# Side-chain swaps in a nanobody against a bacterial DUF3791 protein

An aspartate set among tyrosines and leucines is the most distinctive residue of this largely helical site. The target is a bacterial DUF3791 domain-containing protein, possibly just one domain of it, and the binder is a 124-residue nanobody. Nothing here is measured: every structure and outcome is a computed prediction.

Target sequence: MSKEGNFLVYCIEKYKSAKHLTGKQVSELFSQYNVWDYIYSCFEALHTTGDNYIVEDIDLYIEARQQQTIA

Starting nanobody: QVQLQESGGGLVQAGGSLRLSCTVSGRTSSKYTLGWFRQAAGKGREFVAAMRWSDGSTYHTDSVKGRFTISKDSAKNTMYLQMNSLKPEDTAVYYCAHSPLLSLVDRAEFYQNWGQGTQVTVSS

Numbering runs sequentially along each chain, without an antibody scheme. The aspartate is target D57, which hydrogen-bonds to the binder's CDR3 loop at L102 and S103. Each step modifies the reference, the best design so far, and is compared with it. All swaps are in the binder.

Step 1. R52->K + L102->F is predicted to weaken binding greatly. In the reference, R52 of CDR2 rests against target Y53, while L102 lies across target Y53, E56 and L60. Lysine lacks arginine's flat guanidinium group, and phenylalanine needs more room than leucine. Either could matter, but the variant cannot be placed reliably on the target, so its contacts are unknown.

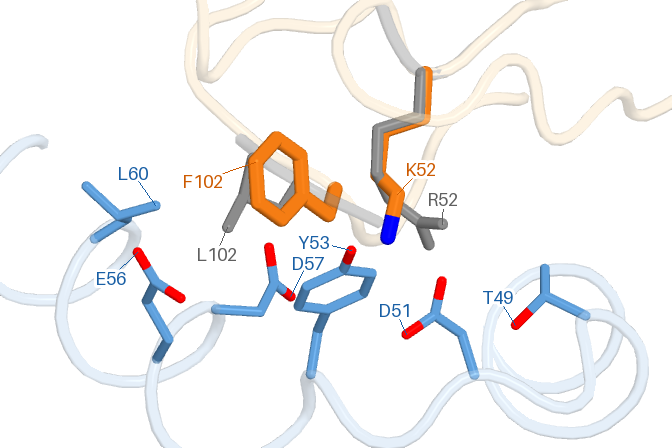
R52->K + L102->F overlaid on the reference pose near target Y53, E56 and L60, with old side chains gray, new ones orange and target residues blue. Here and below, any dashes link polar atoms that lie close in one sampled model; only those that persist from model to model count as bonds in the text.

Step 2. With S103->D + V105->F, predicted affinity is far lower. Binder S103 hydrogen-bonds to target Y38 and D57, and V105 nestles against target Y38 and C42. No dependable pose emerges. The new carboxylate may be repelled by D57, or the ring may crowd its neighbors.

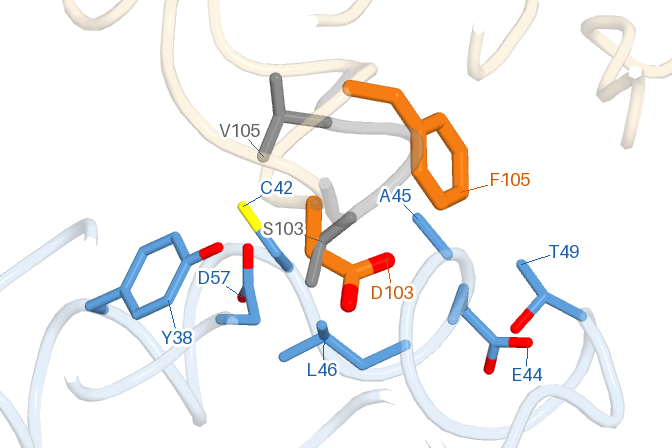
S103->D + V105->F overlaid on the reference pose near target Y38, C42 and D57.

Step 3. S54->F is predicted to weaken binding. This CDR2 serine only grazes target Y53. A phenylalanine could in principle stack with that tyrosine, but the pose becomes uncertain, and so slight an original contact does little to explain why.

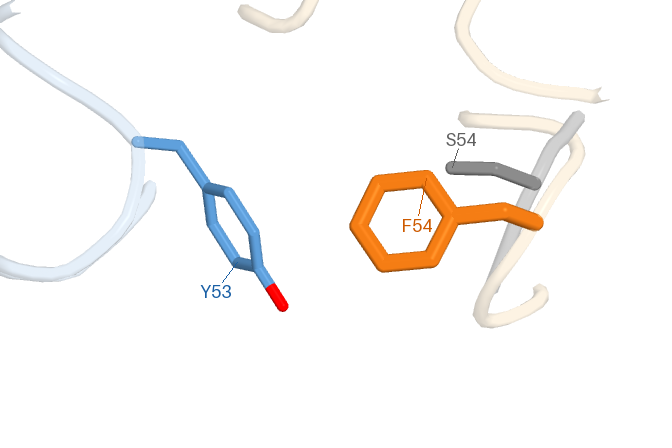
S54->F beside target Y53.

Step 4. D55->G gives much lower predicted affinity. Binder D55, in CDR2, hydrogen-bonds to target Y53. Glycine removes the carboxylate and loosens the backbone, and either effect might account for the lack of a settled pose.

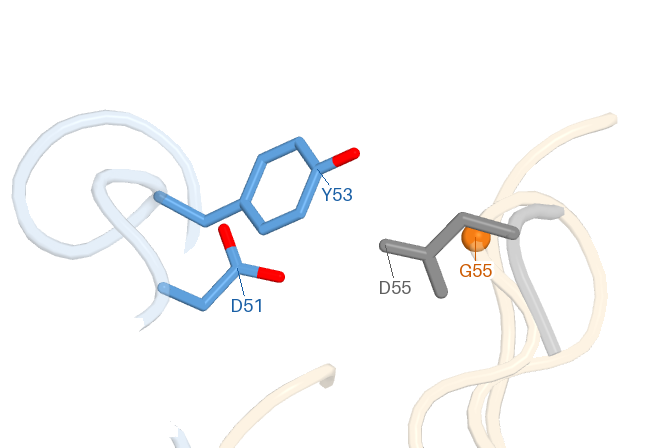
D55->G overlaid on the reference pose near target D51 and Y53.

Step 5. For L102->I + E109->I, predicted affinity is lower. Besides its side-chain packing, L102 makes a backbone hydrogen bond to target D57, which isoleucine's branch near the backbone could disturb. E109, also in CDR3, merely brushes target I70 and A71. The variant has no trustworthy placement, and the two effects cannot be separated.

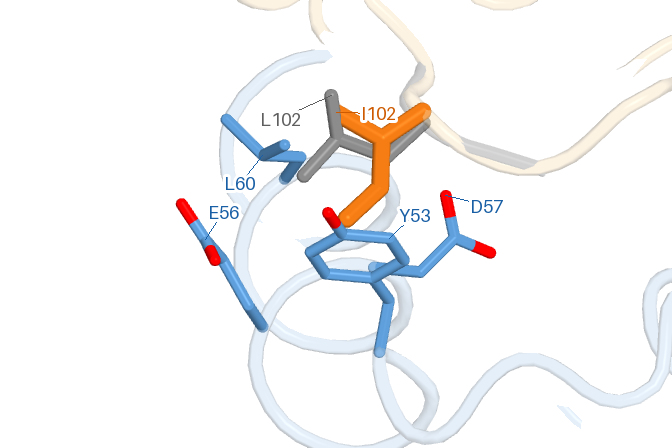
L102->I overlaid on the reference pose near target Y53, E56, D57 and L60.

Step 6. L101->I + L102->R + V105->R is predicted to weaken binding sharply. Binder L101 sits among target Y38, L60, Y61 and I70, a hydrophobic patch. The swaps reshape that residue and put long, charged side chains at two nearby nonpolar positions. Burying charge is a plausible cost, though the docking is too uncertain to show it.

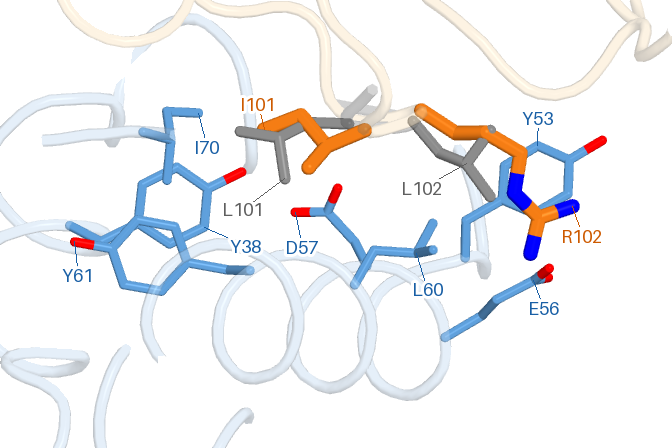
L101->I + L102->R overlaid on the reference pose near target Y38, D57, L60 and Y61.

Step 7. After R52->V, predicted affinity is far lower. Valine is uncharged and probably too short to reach target Y53 as arginine does. No reliable complex is found, but this lone swap shows that position 52 is sensitive in its own right.

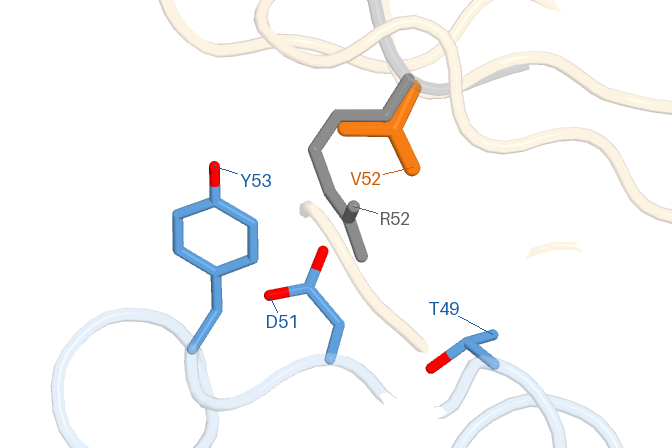
R52->V overlaid on the reference pose near target T49, D51 and Y53.

Step 8. D55->Q is predicted to weaken binding greatly, and its pose is unresolved. Glutamine can form hydrogen bonds, but it is longer than aspartate and neutral. Taken with the glycine result, this suggests that the link to target Y53 depends on aspartate's particular reach or charge.

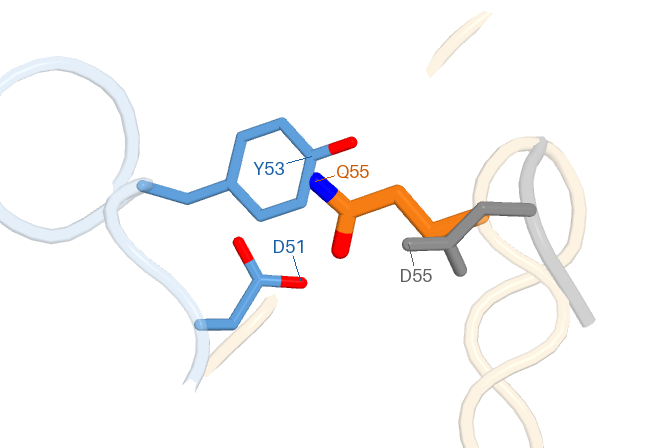
D55->Q overlaid on the reference pose near target D51 and Y53.

Step 9. E109->M leaves predicted affinity much lower. The glutamate hardly meets target I70 and A71, so its contacts do not explain why the variant fails to settle. A residue at the rim may still matter through loop shape or charge.

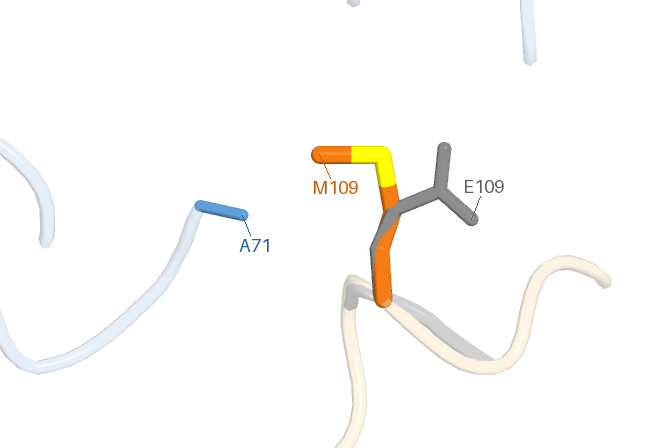
E109->M overlaid on the reference pose near target A71.

Step 10. R107->K is predicted to strengthen binding. In CDR3, the arginine leans on target S41 and hydrogen-bonds to it. The lysine bonds to the S41 backbone and lies against target C42, while binder P100 gains contact with target I70. A slimmer side chain with the same charge may let the loop sit more comfortably. This design becomes the reference.

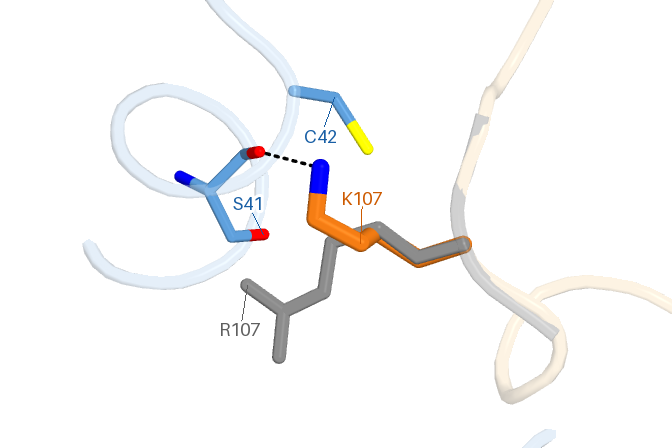
R107->K beside target S41 and C42.

Step 11. With S103->M, predicted affinity is essentially unchanged. Methionine keeps the contact with target L46 and the backbone bond to D57, and adds packing against target Y53, I54 and D57. Serine's side-chain bond to D57 disappears, as does the contact between binder P100 and target I70. Gains and losses appear to cancel, and the reference keeps serine.

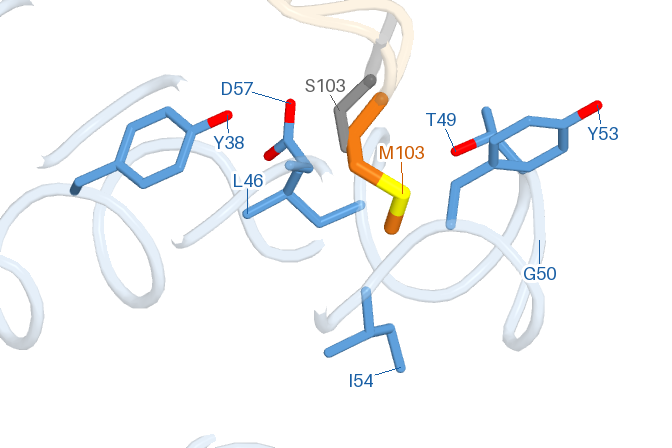
S103->M among target L46, Y53, I54 and D57.

Step 12. For V105->T + Q112->N, predicted affinity is higher. Valine sits against target Y38 and C42, whereas the similarly sized but polar threonine only skims C42 and A45. The shorter N112, in CDR3, retains just the hydrogen bond to the backbone of target T69. Elsewhere, binder K31 gains packing with target E56 and L102 with D57, while S103 trades its hydrogen bond to D57 for one to Y38. Binder Y59 and L104 lose touch with target A45 and T49, respectively. The interface seems to shift as a whole, and neither swap can be credited alone. Both are carried forward.

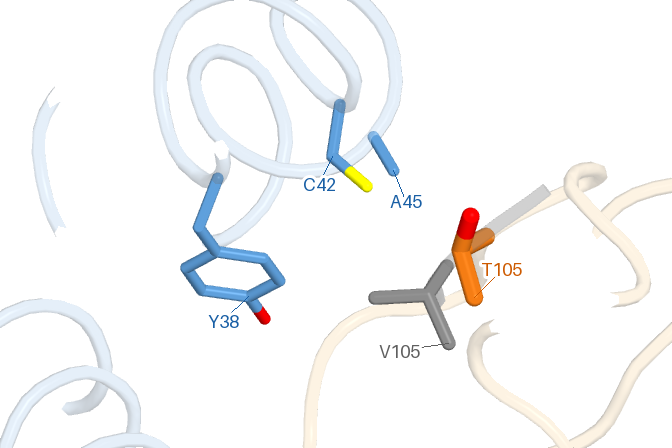
V105->T near target Y38, C42 and A45.

Step 13. Y59->F + L101->M + S103->A is predicted to strengthen binding. Position 59, in CDR2, has no lasting target contact before or after. M101 meets the same hydrophobic patch as leucine, perhaps fitting it more flexibly. A103 gives up the hydrogen bond to target Y38, but stays against L46 and makes a backbone bond to D57. Binder P100 moves from target I70 to A64, F110 gains contact with target I70, and N112 now also rests on target T69. Serine's hydroxyl appears dispensable, though the source of the gain is not isolated. All three swaps enter the reference.

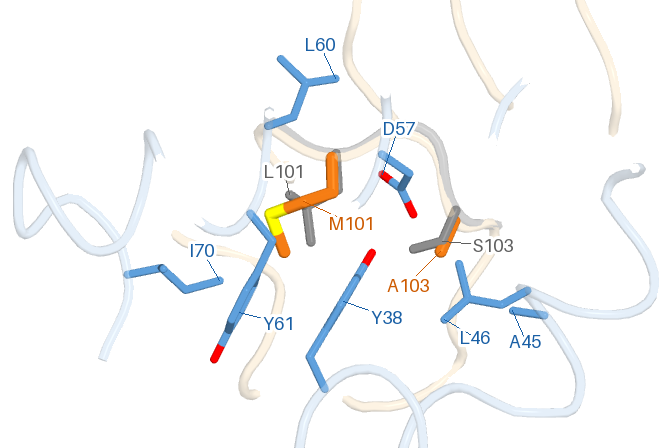
L101->M + S103->A among target Y38, L46, D57, L60 and Y61.

Step 14. A103->Y makes predicted affinity far lower, with no credible pose. Alanine fits beside target L46 and D57. Since the position accepts serine and the long but flexible methionine, the likely problem is tyrosine's broad, rigid ring.

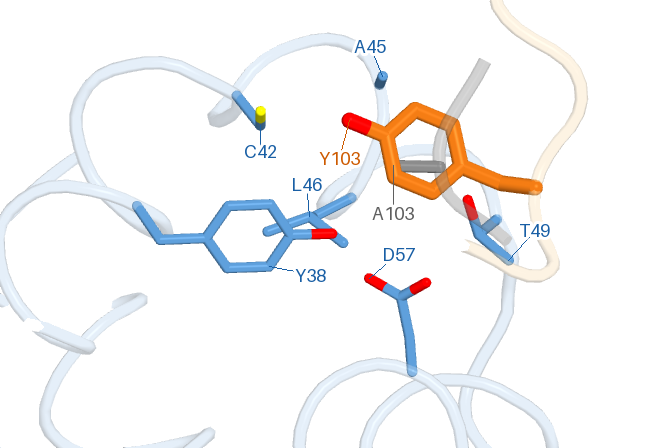
A103->Y near target Y38, L46 and D57.

Step 15. P100->L + N112->D is predicted to weaken binding severely. Binder P100 touches target A64 and probably stiffens CDR3, while N112 bonds to the backbone of target T69. Leucine would relax the loop, and aspartate cannot donate a side-chain hydrogen bond as asparagine can. With the placement in doubt, both remain possible causes.

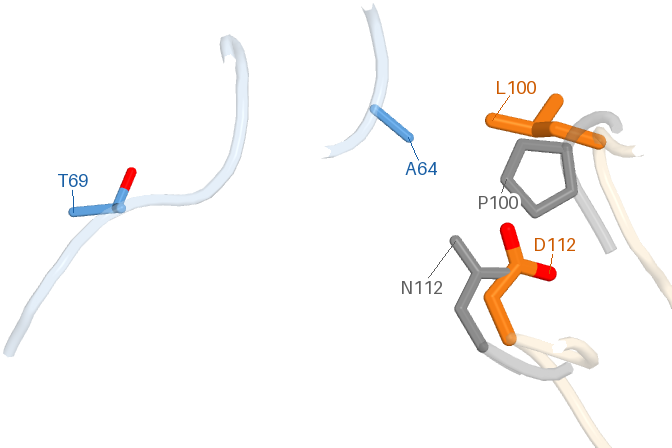
P100->L + N112->D near target A64 and T69.

Step 16. With K31->M + P100->Y + T105->V, predicted affinity is much lower, and the pose is unreliable. Methionine cannot keep the salt bridge from K31, in CDR1, to target E56, and tyrosine replaces the compact proline beside target A64. Valine, near target C42, is present in earlier well-docked designs, so the other two swaps are likelier suspects.

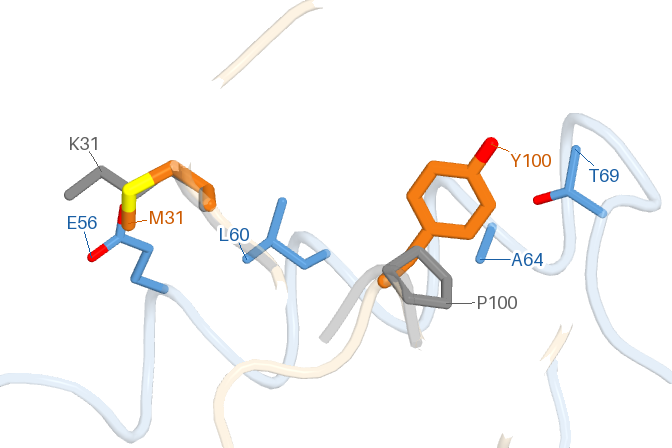
K31->M + P100->Y overlaid on the reference pose near target E56 and A64.

Step 17. D55->Y is predicted to weaken binding greatly. A bulky neutral ring replaces the carboxylate bonded to target Y53, and no stable placement is found. Small, polar and aromatic replacements all fare poorly here, which points to a need for aspartate itself.

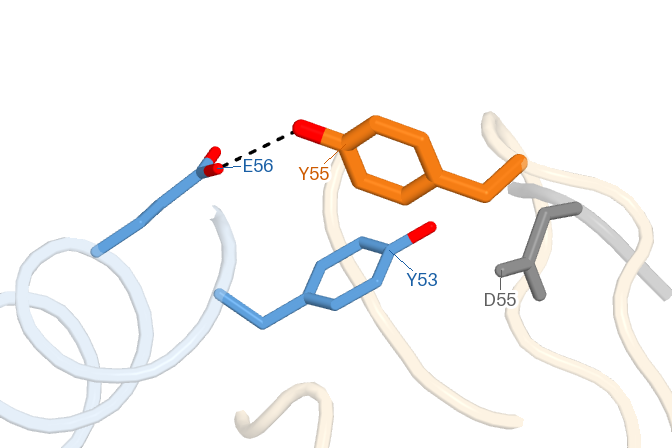
D55->Y near target Y53 and E56.

Step 18. R52->Y + D55->M + M101->L yields far lower predicted affinity and an uncertain pose. In this reference, R52 only brushes target T49 and Y53, but D55 still bonds to Y53. Leucine at 101 occupies the hydrophobic patch in earlier designs, so the CDR2 swaps are the more probable cause.

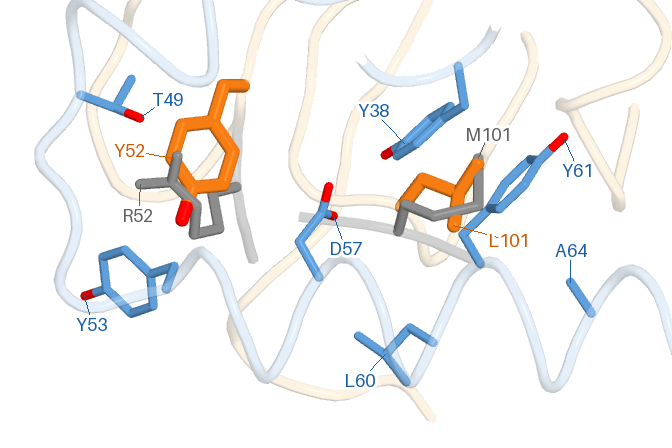
R52->Y + M101->L near target Y38, Y53, L60 and Y61.

The best design overall comes from step 13 and carries Y59->F + L101->M + S103->A + V105->T + R107->K + Q112->N. Its predicted affinity is far higher than that of the starting nanobody, and its interface is modelled with confidence.

Final nanobody: QVQLQESGGGLVQAGGSLRLSCTVSGRTSSKYTLGWFRQAAGKGREFVAAMRWSDGSTFHTDSVKGRFTISKDSAKNTMYLQMNSLKPEDTAVYYCAHSPMLALTDKAEFYNNWGQGTQVTVSS

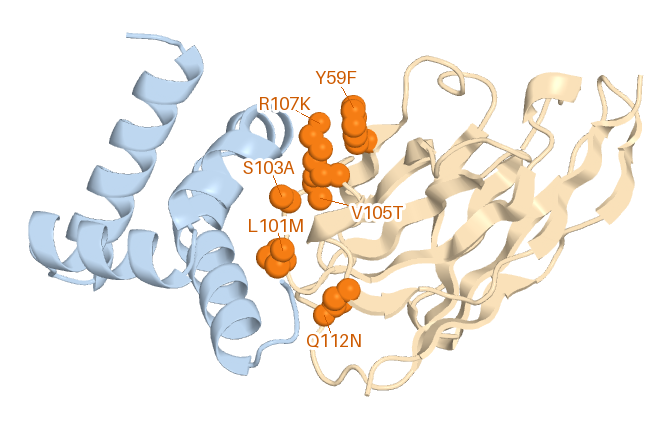
The whole final complex, with the target pale blue, the binder pale orange and side chains that differ from the start as orange spheres.

The predictions favor a binder whose CDR3 covers the target's hydrophobic surface while offering backbone hydrogen bonds to target D57 from positions 102 and 103. Methionine or leucine at binder 101 and the untested F110 cover target Y38, Y61 and I70. L102 spans target Y53 to L60, although it is only ever swapped alongside other residues. Position 103, beside target L46, suits a small or flexible neutral side chain.

Around this core, the models favor binder D55 and R52 facing target Y53, K31 paired with target E56, P100 beside target A64, T105 beside target C42 and N112 at target T69. Lysine is preferred to arginine at binder 107, though it has no steady contact in the final model.

The clearest things to avoid are replacing binder D55, or placing valine at 52, phenylalanine at 54, tyrosine at 103 or methionine at 109. Combined swaps also caution against new charges in the CDR3 core and against losing P100. Overall, the predictions favor modest adjustments that keep the existing fit over added bulk.